# Mutating a minibinder against a Lishizhenia phosphohistidine phosphatase

A tryptophan on a helix marks one surface of the phosphohistidine phosphatase from Lishizhenia. Nearby, the chain runs from a strand through loops and a short helix into another strand, mixing hydrophobic residues with glutamates. This surface was the site for a 92-residue helical minibinder.

Target sequence: MKLFLLRHAKTQKPGKNQDDFDRDLMEKGIKQCALLSDYFSSKNYNIPTVHCSTAQRTQHTYARIKNSLSSHQLHLHNELYLPSRTEMLKFVWEQKGGDDMMIIGHNNGISDLAMYFLDEPLMLSTGGLVVLEFPFESWAECSKATALCFDLYLPQVV

Starting binder sequence: QRRRERFRRARRRVLALRDDVRDLVEERFSDPERQEEVRRALREVLFRFSDRLSERRLRRILRRALDGARDSSDPREVAERVAEGFRRALRQ

Computed backbone of the complex, before any changes:
């Protein structure tokens, strides 16, 4: 059972009058998405479900990588917009079954969630992906310090 | 490679003890939220020690450490009693 935690790609800095929700990807972020697409195309992951924050930057990250993913269902969640670790844990525990899933979200909550499950320091950079493997058969069972880091991919834009 | 093999052993032990954890917690806690908190705390401790002790020893120490636990018991304190029982068994 694998959890794919993806931090959205690099965005523009917020303008004085720009809502944080509406910030979009910058050129570096677009290149990070291209690298992520190559990464997923080189793997044989089966990820039947993608949970994405409703923020523009997370949705545009998804849109740029979606064709590199296996057949899946996308779900948009307001509750994944800038959540705390506690809110992210509750989200994970509420998911039914044990099919592999991806969460596309934001720091620091997404990195704090990874650190909770790994019990190791980890801070995802923009476009960063960690793949967590659990010994359980349901998401409700996922517990502190019970994940293996299956893979860590941090896109490096030159 | 050693991390993946230890993980696989831990997975087998955690799955083998799943019903014991469920039954022990349901016998002692009635609040569903408290049950989930205790189960998660126990899974953390079991995963940490699962490849160092036999299933029989893990099960016995679990039962002993949860004796007298109830809804008013702090899940972290319950888990620490289990961890201390496992550490004592490893010293023998």

The binder faced the site with its first two helices. Each design below mutated the baseline, meaning the best design up to that point. Every residue mentioned with a number of 93 or higher is the target's, and the rest are the binder's. All structures and binding effects were computed, and experiments would be needed to confirm them.

## 1. V14I/E36F

Binder Val14, on helix 1, rested against target Phe136, while Glu36, on helix 2, grazed Ala140. With V14I/E36F, predicted association was strongly disfavored relative to the starting design, which remained the baseline. No reliable bound arrangement emerged. Added bulk may have been responsible, but neither mutation could be singled out.

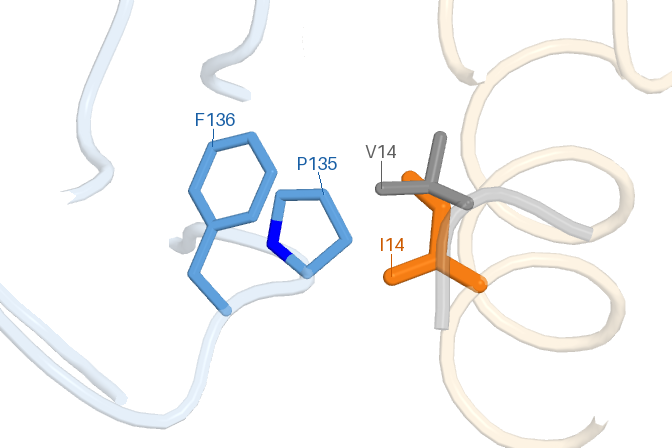
V14I is shown near target Pro135 and Phe136, with the old side chain gray, the new one orange and target residues blue. Dashes in these pictures mark polar contacts in a single prediction; a bond that most other predictions lack is treated as absent in the text.

## 2. F7W/E44T

Binder Phe7, on helix 1, lay against target Glu133, Phe134, Pro135 and Leu148, and Glu44, on helix 2, touched Lys144. The F7W/E44T variant's modelled binding was stronger than the baseline's, and both mutations were carried forward.

Trp7 kept the old contacts, reached Ala147 and hydrogen-bonded to the Thr146 backbone. Thr44 stayed against Lys144 and bonded to its backbone. Both new side chains offer a hydrogen-bond donor that their predecessors lacked, so either could have helped. Elsewhere, binder Arg4 met Leu148 and Arg43 bonded to the Glu141 backbone, while Val14 and Leu15 eased away from Phe136 and Glu137.

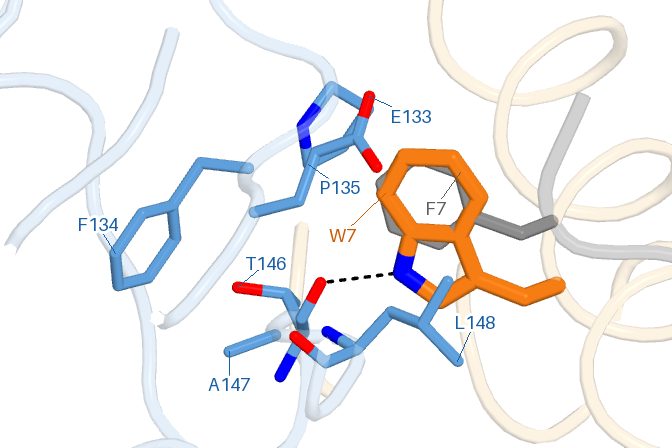
F7W is shown among target Glu133, Phe134, Pro135, Thr146, Ala147 and Leu148.

## 3. R40Q

Binder Arg40, on helix 2, leaned on target Trp93, hydrogen-bonded to the Ala140 backbone and used its own backbone to bond with Ser143. Predicted binding with R40Q worsened sharply, leaving no dependable placement for the binder. Glutamine is shorter and neutral, and probably could not match arginine's ability to lie against an aromatic ring while reaching a backbone carbonyl.

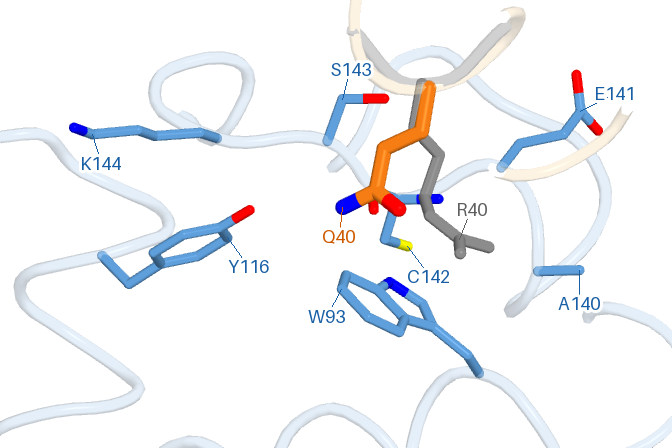
R40Q is overlaid on the baseline pose near target Trp93, Ala140, Glu141 and Ser143.

## 4. E36H

Binder Glu36, only just in contact with target Ala140, was now mutated alone. Evaluating E36H suggested poorer predicted binding. His36 was equally peripheral, and although Arg40 gained contact with Glu141, Arg18 and Arg43 lost polar links to that residue and Thr44 lost its packing against Lys144. The cost therefore seemed indirect.

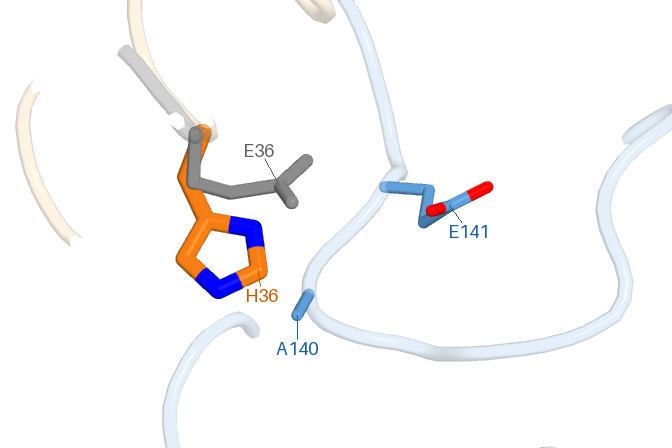
E36H is shown beside target Ala140 and Glu141.

## 5. R3E/R18Y

On binder helix 1, Arg3 formed a salt bridge with target Glu120, and Arg18 did so with Glu137 and Glu141. For the binder carrying R3E/R18Y, computed association was disfavored relative to the baseline. Glu3 put negative charge near Glu120, while Tyr18 touched and hydrogen-bonded to Glu141 but could form no salt bridge. Both mutations plausibly eroded the charge match with this acidic surface.

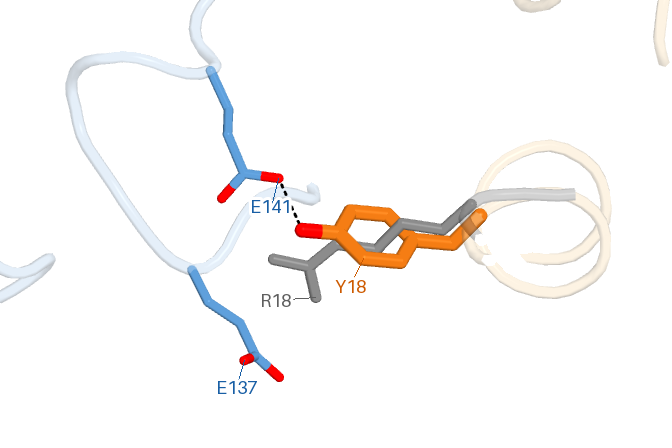
R18Y is shown with target Glu137 and Glu141.

## 6. R91G

Binder Arg91, on helix 4, had no lasting contact with the target. The R91G variant's predicted binding was on par with the baseline's, and the mutation was not kept. Gly91 also stayed clear of the target, which probably explains why removing an entire side chain mattered so little.

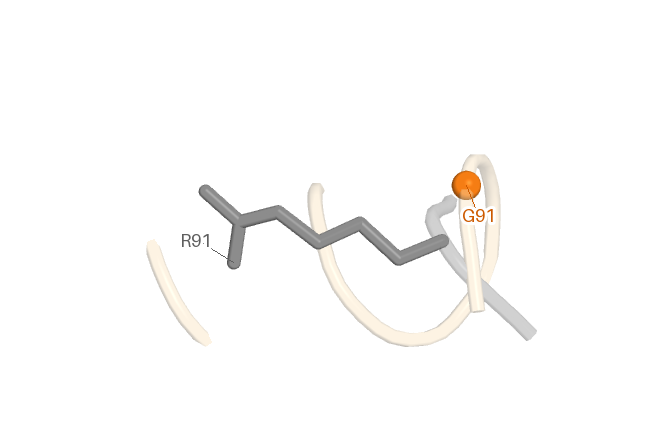
R91G is shown with no target residue near enough to draw.

## 7. F47I

Binder Phe47, on helix 2, sat against target Pro135 and Thr146. Modelled binding with F47I worsened greatly. Ile47 touched the same residues, and Val14 and Leu15 even regained their original packing, so the contacts alone did not explain the loss. Aromatic rings stack well on proline, and a branched side chain may have imitated that fit poorly.

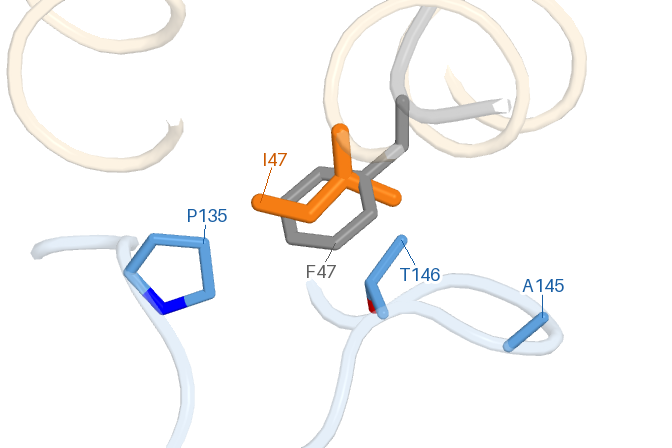
F47I is shown with target Pro135, Ala145 and Thr146.

## 8. V14M/E36Y

Binder Val14 and Glu36 only brushed target Phe136 and Ala140, respectively. Calculations on V14M/E36Y suggested much poorer binding. Met14 still scarcely reached Phe136, whereas Tyr36 settled against Ala140 and Glu141. As with E36H, Arg18 and Arg43 lost their polar links to Glu141, hinting that a ring at position 36 disturbed this region, though methionine may have contributed.

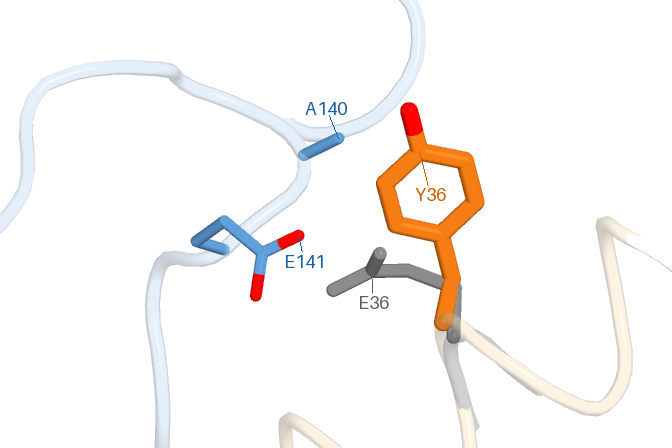
E36Y is shown next to target Ala140 and Glu141.

## 9. L15D/F47I

Binder Leu15, on helix 1, skimmed target Pro135, while Phe47 covered Pro135 and Thr146. With L15D/F47I, predicted association was heavily disfavored, and no trustworthy complex emerged. F47I had been very damaging alone, so little could be concluded about aspartate except that it provided no rescue.

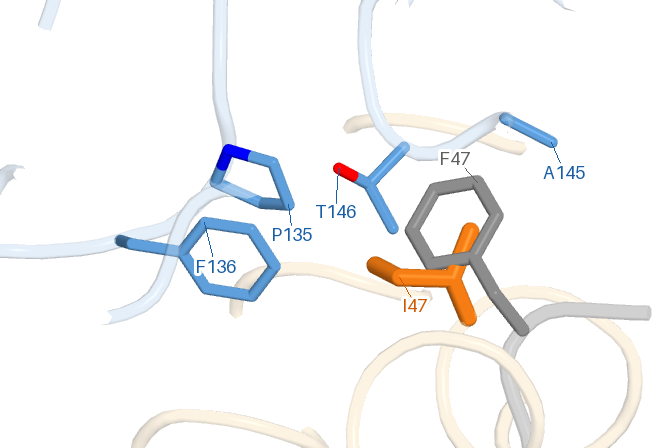
F47I is shown near target Pro135, Phe136, Ala145 and Thr146.

## 10. R3L/F47Y

Binder Arg3 paired with target Glu120, and Phe47 contacted Pro135 and Thr146. The R3L/F47Y variant's computed binding was far weaker than the baseline's, and its position on the target was uncertain. Leucine cannot form a salt bridge, and tyrosine's hydroxyl needs room and a polar partner. Either could have caused the decline.

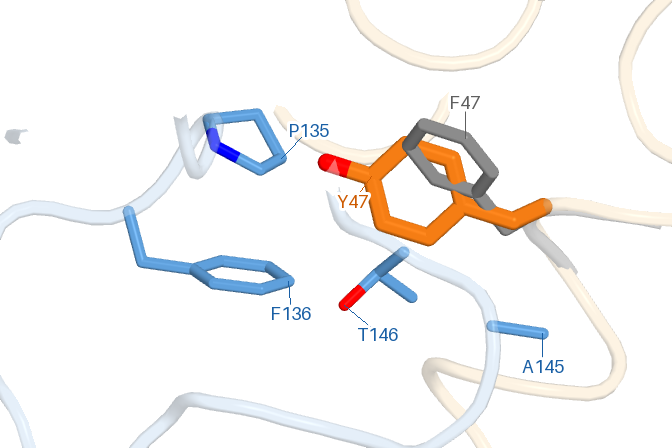
F47Y is overlaid on the baseline pose beside target Pro135, Phe136, Ala145 and Thr146.

## 11. F47H

Binder Phe47, lying on target Pro135 and Thr146, was next replaced by histidine. Predicted binding with F47H worsened, though less than with isoleucine. His47 kept Thr146 but lost Pro135. A smaller, more polar ring apparently made only a partial substitute for phenylalanine's flat, hydrophobic face.

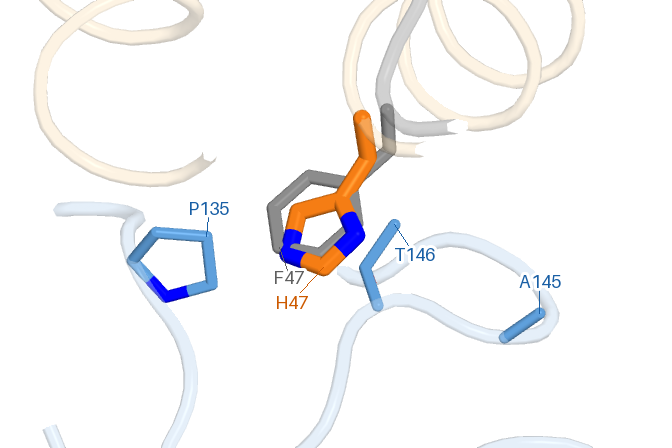
F47H is shown with target Pro135, Ala145 and Thr146.

## 12. R43Y

Binder Arg43, on helix 2, lay along target Phe136 and Glu141 and hydrogen-bonded to the latter's backbone. Evaluating R43Y suggested better predicted binding, and this design became the baseline. Tyr43 retained both neighbors and hydrogen-bonded to Glu141, which binder Arg40 now also touched. A rigid aromatic ring probably suited Phe136, while its hydroxyl remained compatible with the adjacent acid.

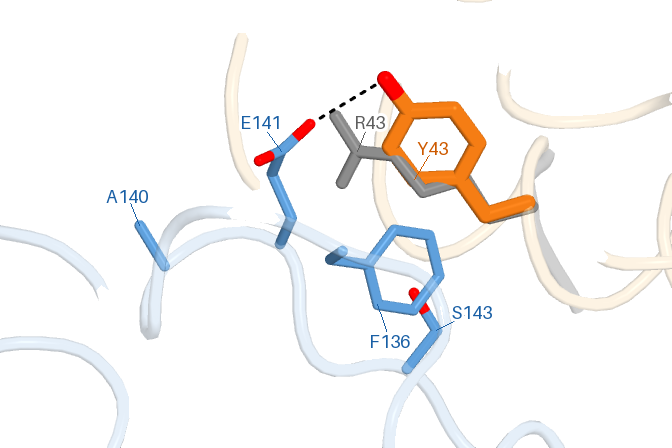
R43Y is shown among target Phe136, Ala140, Glu141 and Ser143.

## 13. R11W/F47M

Binder Arg11, on helix 1, shared target Pro135 with Phe47, which also touched Thr146. For the binder carrying R11W/F47M, modelled association was disfavored relative to the baseline. Trp11 spread across Glu133, Phe134 and Pro135 and bonded to the proline's backbone, and Arg40 gained packing against Ser143. Met47, however, lost Pro135. That loss may have outweighed the gains, although tryptophan's own effect was not isolated.

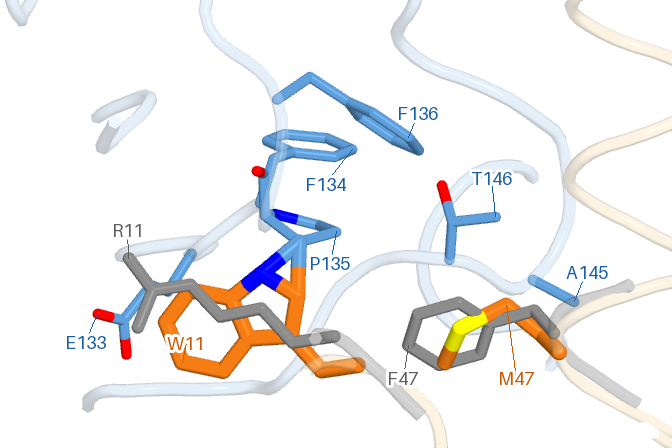
R11W/F47M is shown with target Glu133 through Phe136, Ala145 and Thr146.

## 14. T44Y

Binder Thr44 touched target Lys144 and hydrogen-bonded to its backbone. The T44Y variant's predicted binding was weaker than the baseline's. Tyr44 contacted Lys144 and Ala145 but lacked the hydrogen bond. Its hydroxyl sits much farther from the helix, and broader contact apparently did not repay the loss.

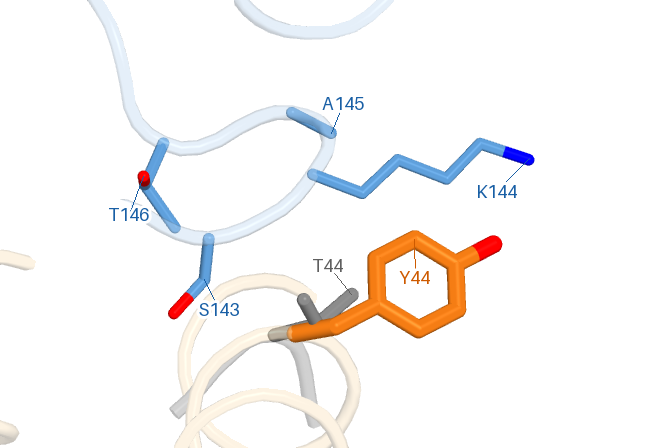
T44Y is shown beside target Ser143, Lys144, Ala145 and Thr146.

## 15. R40F

Binder Arg40 now rested on target Trp93 and Glu141, with hydrogen bonds to Ala140 and Ser143. Computed binding with R40F worsened severely, and the binder could not be placed reliably. Although phenylalanine can pack against tryptophan, its side chain has neither charge nor hydrogen-bond donors, which this position probably needed along with arginine's reach.

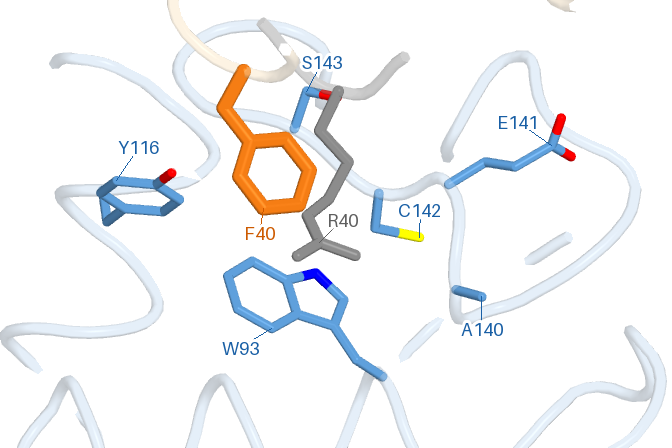
R40F is shown near target Trp93, Tyr116 and Ala140 through Ser143.

## 16. V14Y/L15E

Binder Val14 and Leu15 made only glancing contact with target Phe136 and Pro135, respectively. Calculations on V14Y/L15E suggested better binding, and both mutations entered the baseline.

Tyr14 lay against Pro135 and Phe136, while Glu15 had no persistent target contact. Binder Glu36 settled onto Ala140, and Arg18 gave up its salt bridge with Glu141. Tyrosine plausibly filled space that valine could not, but an indirect contribution from Glu15 remained possible.

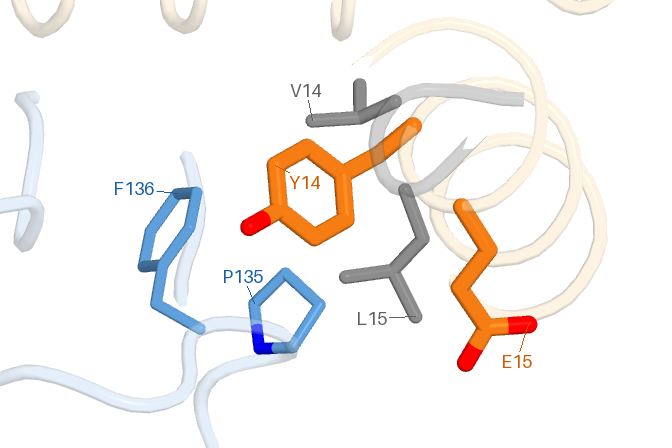
V14Y/L15E is shown with target Pro135 and Phe136.

## 17. R11Y/Y43H

Binder Arg11 touched target Pro135, and Tyr43 lay against Phe136 and Glu141. With R11Y/Y43H, predicted association was strongly disfavored. Both replacements kept those neighbors, and His43 added hydrogen bonds to Ser143 and the Glu141 backbone. The contacts did not account for the decline, and the paired mutations left its source unresolved.

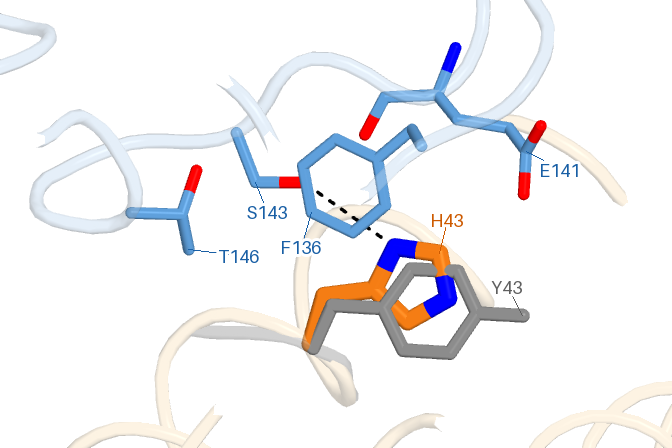
Y43H is shown among target Phe136, Glu141, Ser143 and Thr146.

## 18. R4Q/R40I

Binder Arg4, on helix 1, lay against target Leu148 and bonded to the backbones of Cys149 and Phe150, while Arg40 engaged Trp93, Ala140, Glu141 and Ser143. The R4Q/R40I variant's modelled binding was far weaker than the baseline's, with no credible bound arrangement. Given the earlier replacements, losing Arg40 was probably sufficient, so the importance of Arg4 remained unknown.

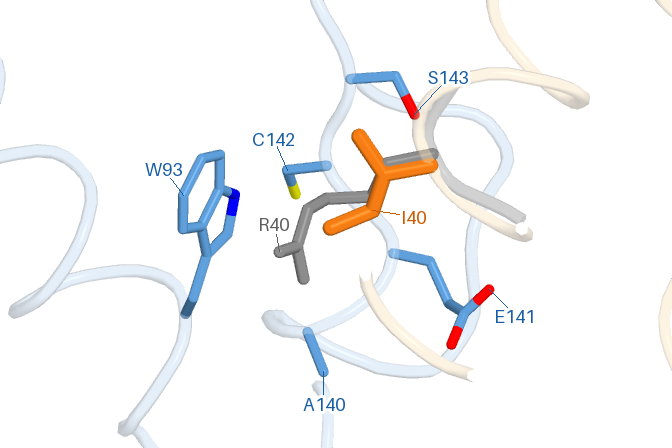
R40I is overlaid on the baseline pose near target Trp93 and Ala140 through Ser143.

## What the predictions favor

Design 16 was the best overall. It carried F7W/V14Y/L15E/R43Y/E44T, had a confidently modelled interface and was predicted to bind far better than the starting design.

Final binder sequence: QRRRERWRRARRRYEALRDDVRDLVEERFSDPERQEEVRRALYTVLFRFSDRLSERRLRRILRRALDGARDSSDPREVAERVAEGFRRALRQ

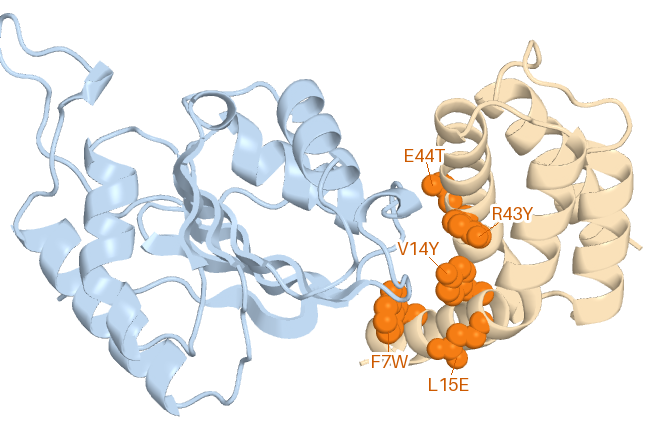
The final complex is shown with the target pale blue, the binder pale orange and side chains that differ from the start as orange spheres.

The predictions favor aromatic binder residues around target Pro135 and Phe136: tryptophan at 7, tyrosine at 14 and 43, and phenylalanine at 47. They also favor arginine at 40, against target Trp93, and a short hydrogen-bonding side chain, threonine, at 44. Single mutations support the choices at 40, 43, 44 and 47, whereas Trp7 and Tyr14 each arrived with another mutation.

Around this core, positive charge appears to suit the target's glutamates. In the final model, binder Arg3, Arg18 and Arg39 paired with Glu120, Glu137 and Glu141, respectively, though none was tested alone.

The predictions argue against replacing binder Arg40 or Phe47, putting a bulky ring at 44 and, more tentatively, placing a ring at 36 or an acid near target Glu120. Extra contacts alone were a poor guide: the favored binder combines well-fitted rings with hydrogen bonds to the target's exposed backbone.